Q: The target is a CopZ zinc binding domain-containing protein from Desulfosarcina.

Target sequence: MTPGAFSTAHVDPSFKTCSNCGKHWGRLKDFIQDPGIELTGYMPTFDDLSTGLFLFNHRCGTTLACQVALFEHLYDGPVYRTRKKGTTECPGFCQNQTDFTPCPTECNCAFVRDILLMLKHWPKFEPPETPTAGASPDSGDNQ

Starting minibinder: NIILRHKLSQVKTKKEAVALVRLMQKGYGPEFADVLEETLRVVKKLKDVDEMKQVIGNFLNFLSPELKKRAAQ

Here is the predicted structure of the unmutated complex.
Amino acid sequence: MTPGAFSTAHVDPSFKTCSNCGKHWGRLKDFIQDPGIELTGYMPTFDDLSTGLFLFNHRCGTTLACQVALFEHLYDGPVYRTRKKGTTECPGFCQNQTDFTPCPTECNCAFVRDILLMLKHWPKFEPPETPTAGASPDSGDNQ
Amino acid sequence: NIILRHKLSQVKTKKEAVALVRLMQKGYGPEFADVLEETLRVVKKLKDVDEMKQVIGNFLNFLSPELKKRAAQ
């Protein structure tokens, strides 16, 4: 018997657990694919962009926050080092917590806006709630 | 909320910013418990009080339209 298979005392790796309903997402992919999870906001921290918060509404009625750092590995594009916030080049999209428009300038925070767009349009997958007799599993099917 | 924004405008120190978030944790229900706990962690990590106030203000800006959306459902 492996120790982690049958014990609640073992701390399982997890991405997020809903503090309201207890639903558990073991991996980032499980979370962002869940149609009950909807990206709804972004709270930037301009002195340390990785500690900013992406906000998600869950179908159970709560809002969940996840740090930007948890999603940074999804992004493989350019990362700029110049702060454009407060300049005439900056349209101020980061000041609106529900605006997900990509940043049009080569700003140090632009990569976060690109991650927001990826998350907003991430394909959703509703797994079957219970197996049915004779059901065929649809692995890899985009619905 | 006008009252919370007035309290926010009076924040001058990290201790006051943390206290305001904890007051908000007591005032809002479980539907915002997770985001407020994460906000508290961010505020405790920051060094610049103006950015702490910005983060708290960002939550308040998010909250107003979210409450309107939920009331319309």

A: All structures and binding outcomes here are computational predictions, not experimental measurements.

Q: The first trial is V55G+N61S+F62V, in binder helix 4. Val55 grazes target Met43, Pro44 and Thr45, Asn61 hydrogen-bonds to target Gln97, and Phe62 rests on target Thr40, Leu55 and Thr63. What is the predicted effect on binding?

A: Decline, and a large one. The binder shifts, Ser61 loses the hydrogen bond, and Val62 no longer reaches target Thr63. Shrinking three side chains probably leaves the interface underfilled.

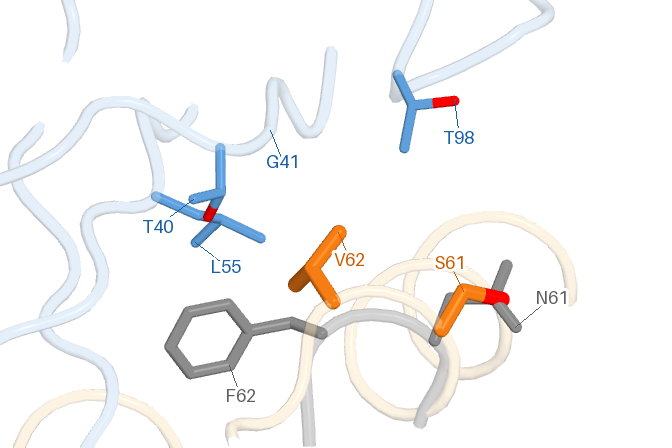
F62V and N61S near target Thr40, Leu55 and Thr98, with the old binder laid onto the new pose, old side chains gray, new ones orange and target residues blue. Here and below, any dashes link polar atoms that lie close in one sampled model; the discussion ignores those that don't recur across predictions.

Q: Does F62Y alone, adding a hydroxyl to the ring over target Leu55, make the binder stick better?

A: No, predicted binding stays roughly where it was. Tyr62 hydrogen-bonds to target Thr40 and Asn57 and reaches Gly41, Gln97 and Thr98, but leaves Thr63. The new bonds may only repay the cost of taking the hydroxyl out of water.

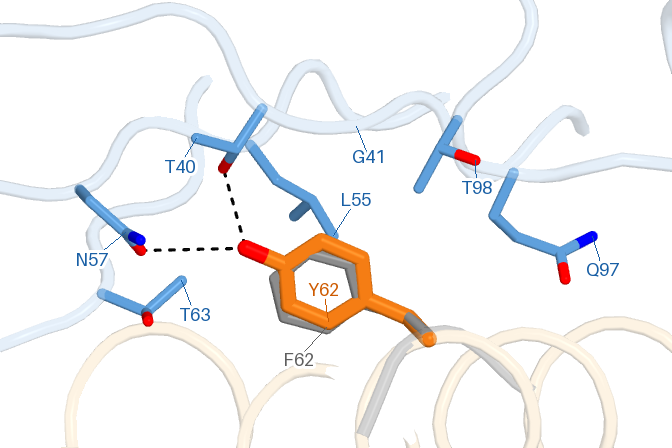
F62Y among target Thr40, Leu55, Asn57 and Gln97.

Q: A33R+F59S+F62Y also changes binder Ala33, which brushes target Ser19, and Phe59, which lies against target Met43. Does it favour binding or disfavour it?

A: It strongly disfavours it in the prediction. Arg33 bonds to the backbone of target Ser19, but Ser59 hardly reaches target Met43. Since F62Y alone is neutral, uncovering that methionine is a plausible cause, though A33R may contribute.

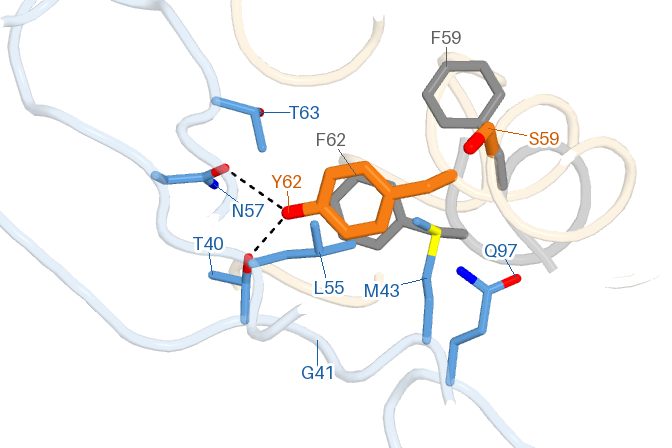
F62Y and F59S with target Thr40, Met43, Leu55 and Asn57.

Q: Binder Glu51 lies along target Thr45 to Asp47, bonding to that loop's backbone, and Glu66 bonds to target Asn57. Would E51Y+F62L+E66S, which also removes the Phe62 ring, bind less well than the parent sequence?

A: Yes, it is predicted to bind far less well. Tyr51 trades the backbone bonds for one to target Arg83, Leu62 loses the packing against target Thr40 and Thr63, and Ser66 has no lasting contact. Any of these losses could matter.

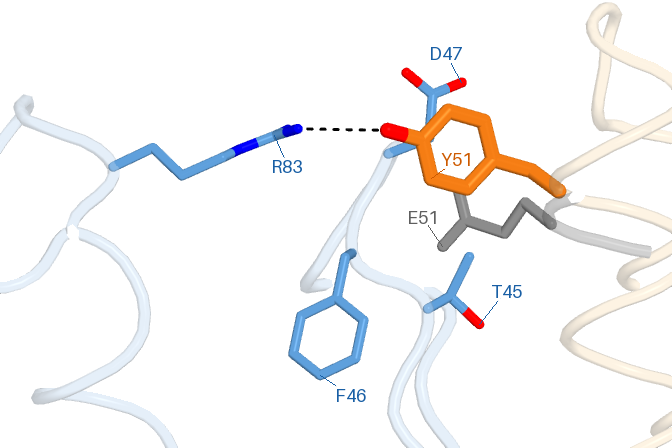
E51Y beside target Thr45, Phe46, Asp47 and Arg83.

Q: Binder loop residue Phe32 only skims target Thr62 and Thr63. Is F32Y an upgrade?

A: No, more of a predicted sidegrade. Tyr32 stays just as peripheral, which may explain it, although binder Glu66 and Arg70 lose bonds to target Asn57 and Gly61.

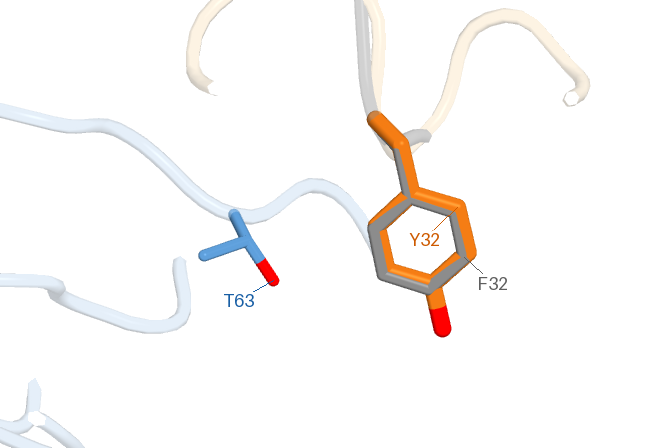
F32Y next to target Thr63.

Q: K45R+F62Y+E66Q combines the tyrosine with changes at binder Lys45, just touching target Thr51, and Glu66, bonded to target Asn57. What is the binding consequence?

A: Essentially none is predicted. Arg45 settles against target Thr51, and both Tyr62 and Gln66 bond to target Asn57. That bond apparently needs no charge at position 66.

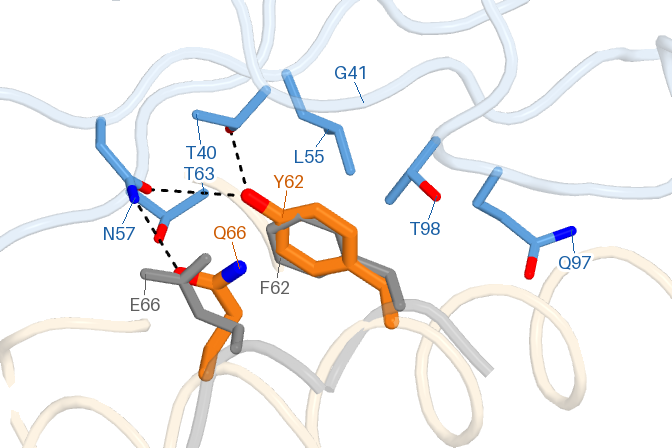
F62Y and E66Q near target Thr40, Leu55, Asn57 and Thr63.

Q: The backbone of binder Pro30 bonds to target Thr62, Phe32 sits nearby, and Glu38 in helix 3 rests on target Leu53 and Ala65. Does P30H+F32S+E38I improve binding?

A: No, predicted binding is much worse. The binder cannot be placed reliably on the target, so there are no contacts to explain why.

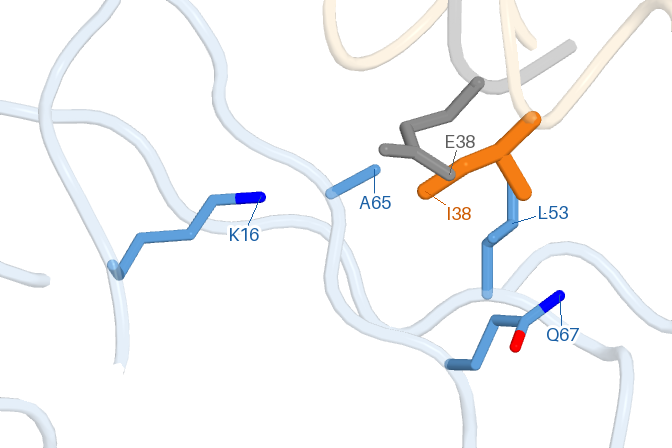
E38I with target Lys16, Leu53, Ala65 and Gln67.

Q: Binder Glu31 bonds through its backbone to target Thr62 and Thr63, Phe59 covers target Met43, and Arg70 bonds to target Asn57, Gly61 and Thr63. Does E31R+F59H+R70I favour binding?

A: It heavily disfavours modelled binding. Arg31 meets target Asn20 but loses the backbone pairing with Thr63, His59 stays on target Met43, and Ile70 disengages. Isoleucine cannot replace arginine's hydrogen bonds, which is probably part of the cost.

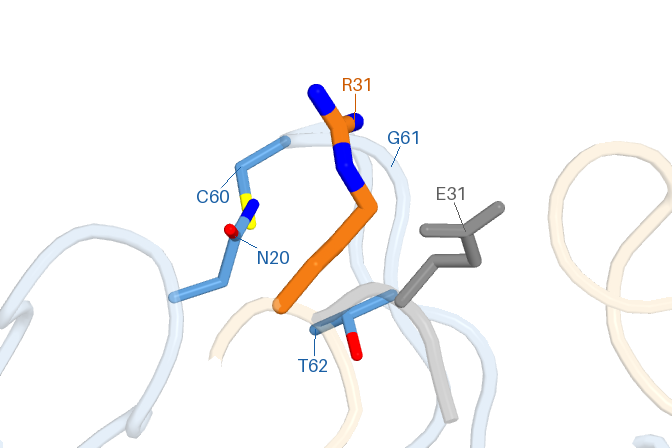
E31R beside target Asn20, Cys60, Gly61 and Thr62.

Q: P30A+E31L+F32L rewrites the binder loop running along target Thr62 and Thr63. Would it bind less well than the parent sequence?

A: Yes, far less well, as computed. Ala30 bonds to target Ser19 instead of Thr62, Leu31 loses the pairing with target Thr63, and binder Glu51 loses its bond to target Asp47. Removing the rigid proline may change how the loop seats, but this trial cannot single it out.

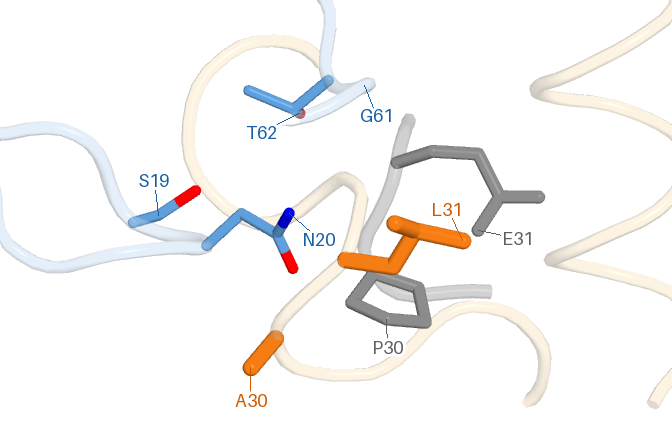
E31L and P30A near target Ser19, Asn20 and Thr62.

Q: The parent sequence is still the starting one, with Phe62 on target Thr40, Leu55 and Thr63. Is F62W an upgrade?

A: Yes, a predicted upgrade, and it becomes the parent sequence. Trp62 keeps those contacts, adds target Gln97 and hydrogen-bonds to Thr40, including its backbone. Binder Val35 also reaches target Leu55, and Glu66 bonds to target Thr40. The indole probably suits this partly polar patch by combining a broad ring with a hydrogen-bond donor.

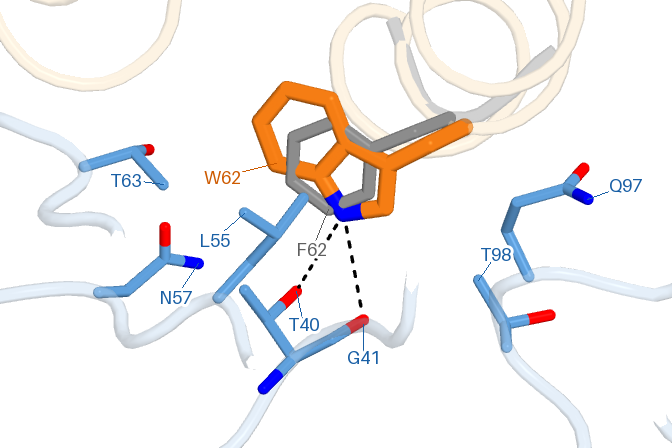
F62W among target Thr40, Leu55, Thr63 and Gln97.

Q: Arg41 in binder helix 3 grazes target Gln67. What effect is expected from R41I?

A: None. Ile41 makes the same glancing contact, so the position seems to contribute little. Binder Gln54 slips off target Phe46 without evident cost.

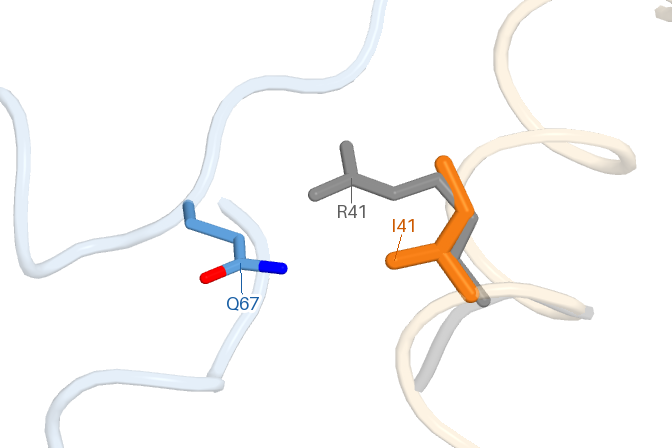
R41I next to target Gln67.

Q: Binder Pro30 now only brushes target Asn20 and Thr62, while Val55 skims target Met43 and Phe59 presses against it. Does P30M+V55I+F59Q make the binder stick better?

A: No, it makes predicted binding much worse. Met30 gains a backbone bond to target Thr62, Ile55 and Gln59 meet target Met43, and Gln59 bonds to target Gln97. However, binder Leu46, Gln54 and Asn58 lose their packing against target Thr45, Phe46 and Met43. A polar amide may be a poor substitute for the ring, or the loop may miss its proline.

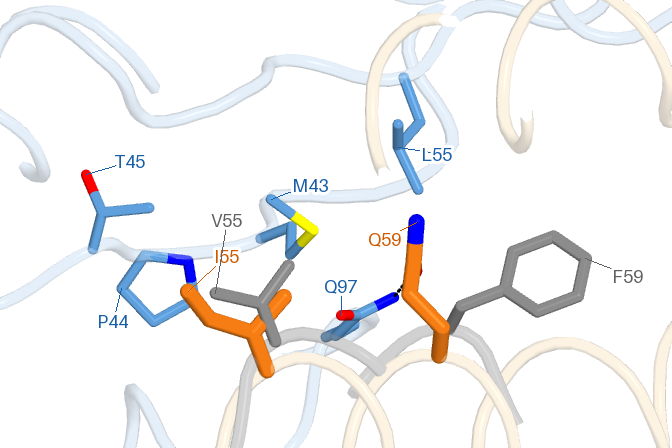
V55I and F59Q with target Met43, Pro44, Thr45 and Gln97.

Q: Binder Glu38 rests on target Leu53 and Ala65, Asn58 touches target Met43 and bonds to Gln97, and Pro65 in binder helix 4 has no stable partner. Does E38Q+N58S+P65V favour binding or disfavour it?

A: It favours predicted binding, and all three mutations join the parent sequence. Gln38 and Ser58 keep their predecessors' contacts, Val65 reaches target Thr98, and binder Thr39 meets target Met43. Replacing a proline could steady the helix while adding packing, but the credit cannot be divided.

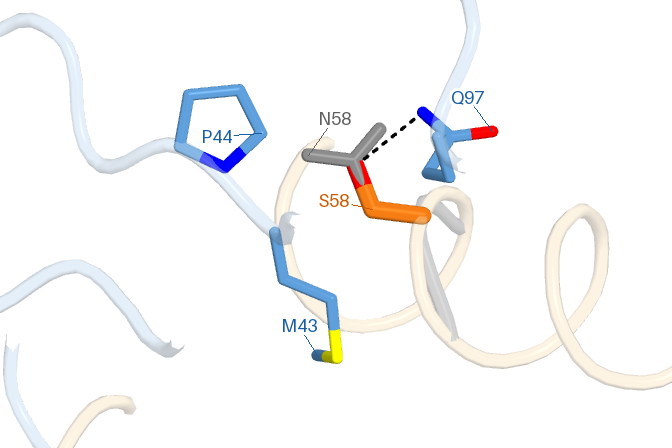
N58S beside target Met43, Pro44 and Gln97.

Q: Binder Lys15 and Leu63 make no lasting target contact, and Val55 lightly touches target Met43 to Thr45. Would K15A+V55L+L63S bind less well than the new parent sequence?

A: No, it is expected to bind about as well. Leu55 fits against target Met43 and Thr45, while Ala15 and Ser63 remain unengaged. Binder Pro30 loses a bond to target Thr62, perhaps offsetting the added packing.

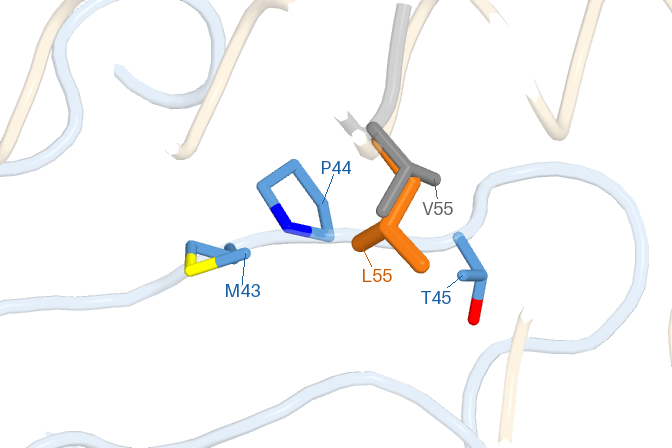
V55L with target Met43, Pro44 and Thr45.

Q: Is V18I+E37Q+R41E an upgrade? These residues in binder helices 2 and 3 have no consistent contact with the target.

A: No, a sidegrade in the prediction. The replacements make none either, which probably explains it.

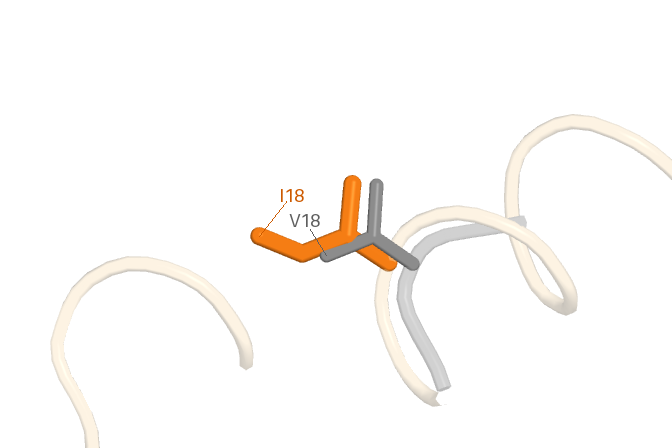
V18I, with no target residue close enough to draw.

Q: What does Q38M do to binding, given that Gln38 lies on target Leu53 and Ala65?

A: Nothing appreciable is predicted. Met38 covers the same pair, suggesting that glutamine already supplies enough nonpolar surface.

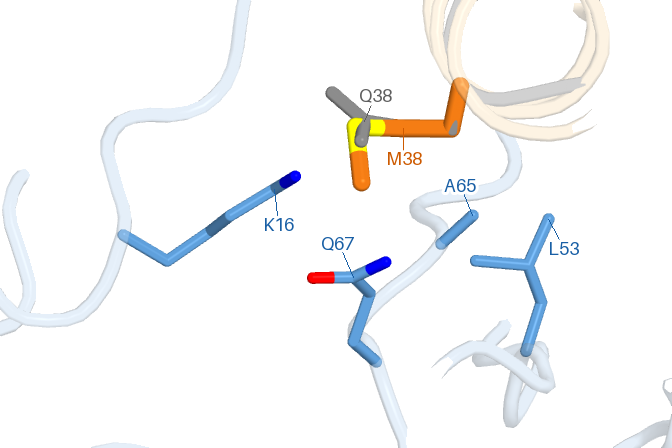
Q38M near target Lys16, Leu53, Ala65 and Gln67.

Q: Binder Lys45 brushes target Gln67, Glu51 bonds to the backbone of target Phe46 and Asp47, and Glu66 bonds to target Thr40 and Asn57. Does K45E+E51L+E66K tighten binding?

A: No, it weakens predicted binding. Glu45 stays marginal, Leu51 loses the backbone bonds, and Lys66 keeps only target Asn57. Binder Arg70 also releases target Thr63. The lost bonds probably outweigh any relief from removing a negative charge beside target Asp47.

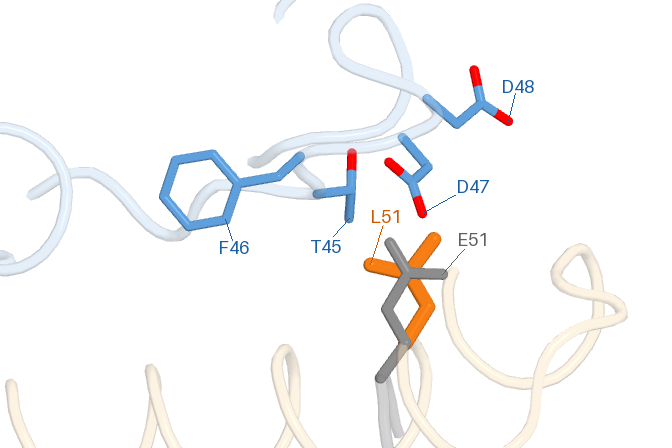
E51L beside target Thr45, Phe46, Asp47 and Asp48.

Q: Binder Glu31 still holds target Thr62 and Thr63 through its backbone. Does E31Q favour binding or disfavour it?

A: Neither, it seems from the prediction. Gln31 keeps both bonds, so the charge appears dispensable.

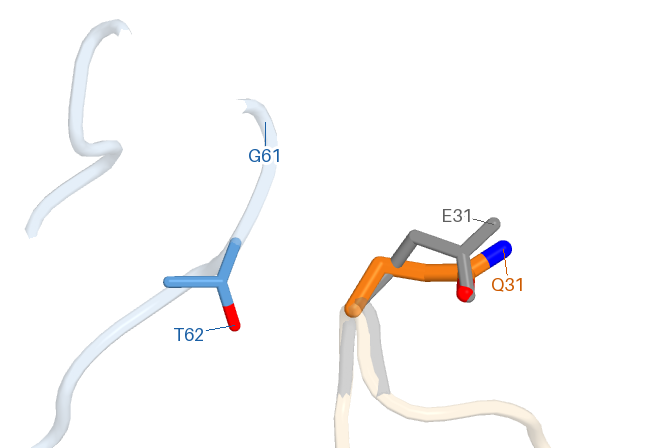
E31Q near target Gly61 and Thr62.

Q: Would E31G, removing the side chain at that same backbone contact, bind less well than the parent sequence?

A: No, about as well, as modelled. Gly31 also keeps both bonds. The earlier declines involving position 31 therefore probably reflect the accompanying mutations or the particular replacements, rather than the loss of glutamate.

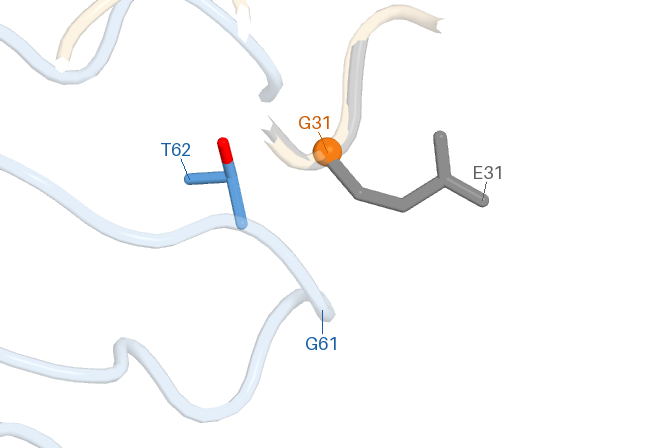
E31G near target Gly61 and Thr62.

Q: Which design is best overall?

A: The one carrying E38Q+N58S+F62W+P65V, which has a confidently modelled interface and is predicted to bind far better than the start.

Final sequence: NIILRHKLSQVKTKKEAVALVRLMQKGYGPEFADVLEQTLRVVKKLKDVDEMKQVIGSFLNWLSVELKKRAAQ

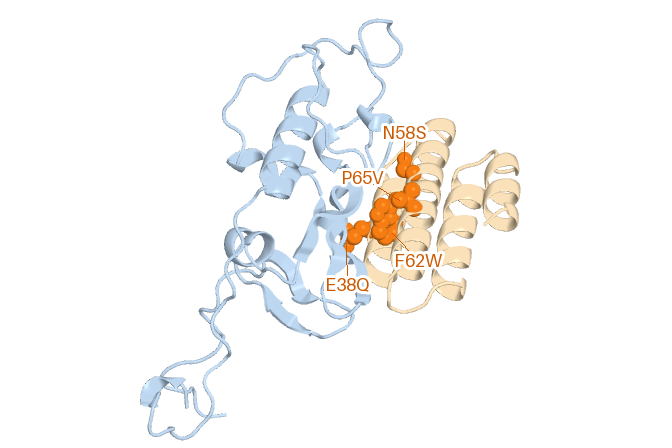
The final complex, with the target pale blue, the binder pale orange and the side chains changed from the start as orange spheres.

Q: What does this target want from a binder?

A: The predictions favour a large aromatic with a hydrogen-bond donor at binder position 62, over target Thr40, Leu55 and Thr63. Tryptophan is the only mutation that helps in isolation, while tyrosine merely matches phenylalanine. They also favour keeping Phe59 on target Met43 and, as a group, Gln38 on target Leu53 and Ala65, Ser58 by target Gln97, and Val65 on target Thr98. Methionine serves about as well at 38.

Around that packing, the favoured design keeps polar anchors: Asp34 in a salt bridge with target Lys16, Glu51 on the backbone of target Phe46 and Asp47, and Glu66 and Arg70 on target Asn57. The binder loop at 30 and 31 holds on through its backbone, and position 31 accepts glutamine or glycine.

The changes to avoid are shrinking position 62, making 59 polar, replacing Pro30, and putting hydrophobic residues at 51 or 70, although each warning comes from combined mutations. Changes at peripheral positions such as 18, 37 and 41 offer no predicted gain.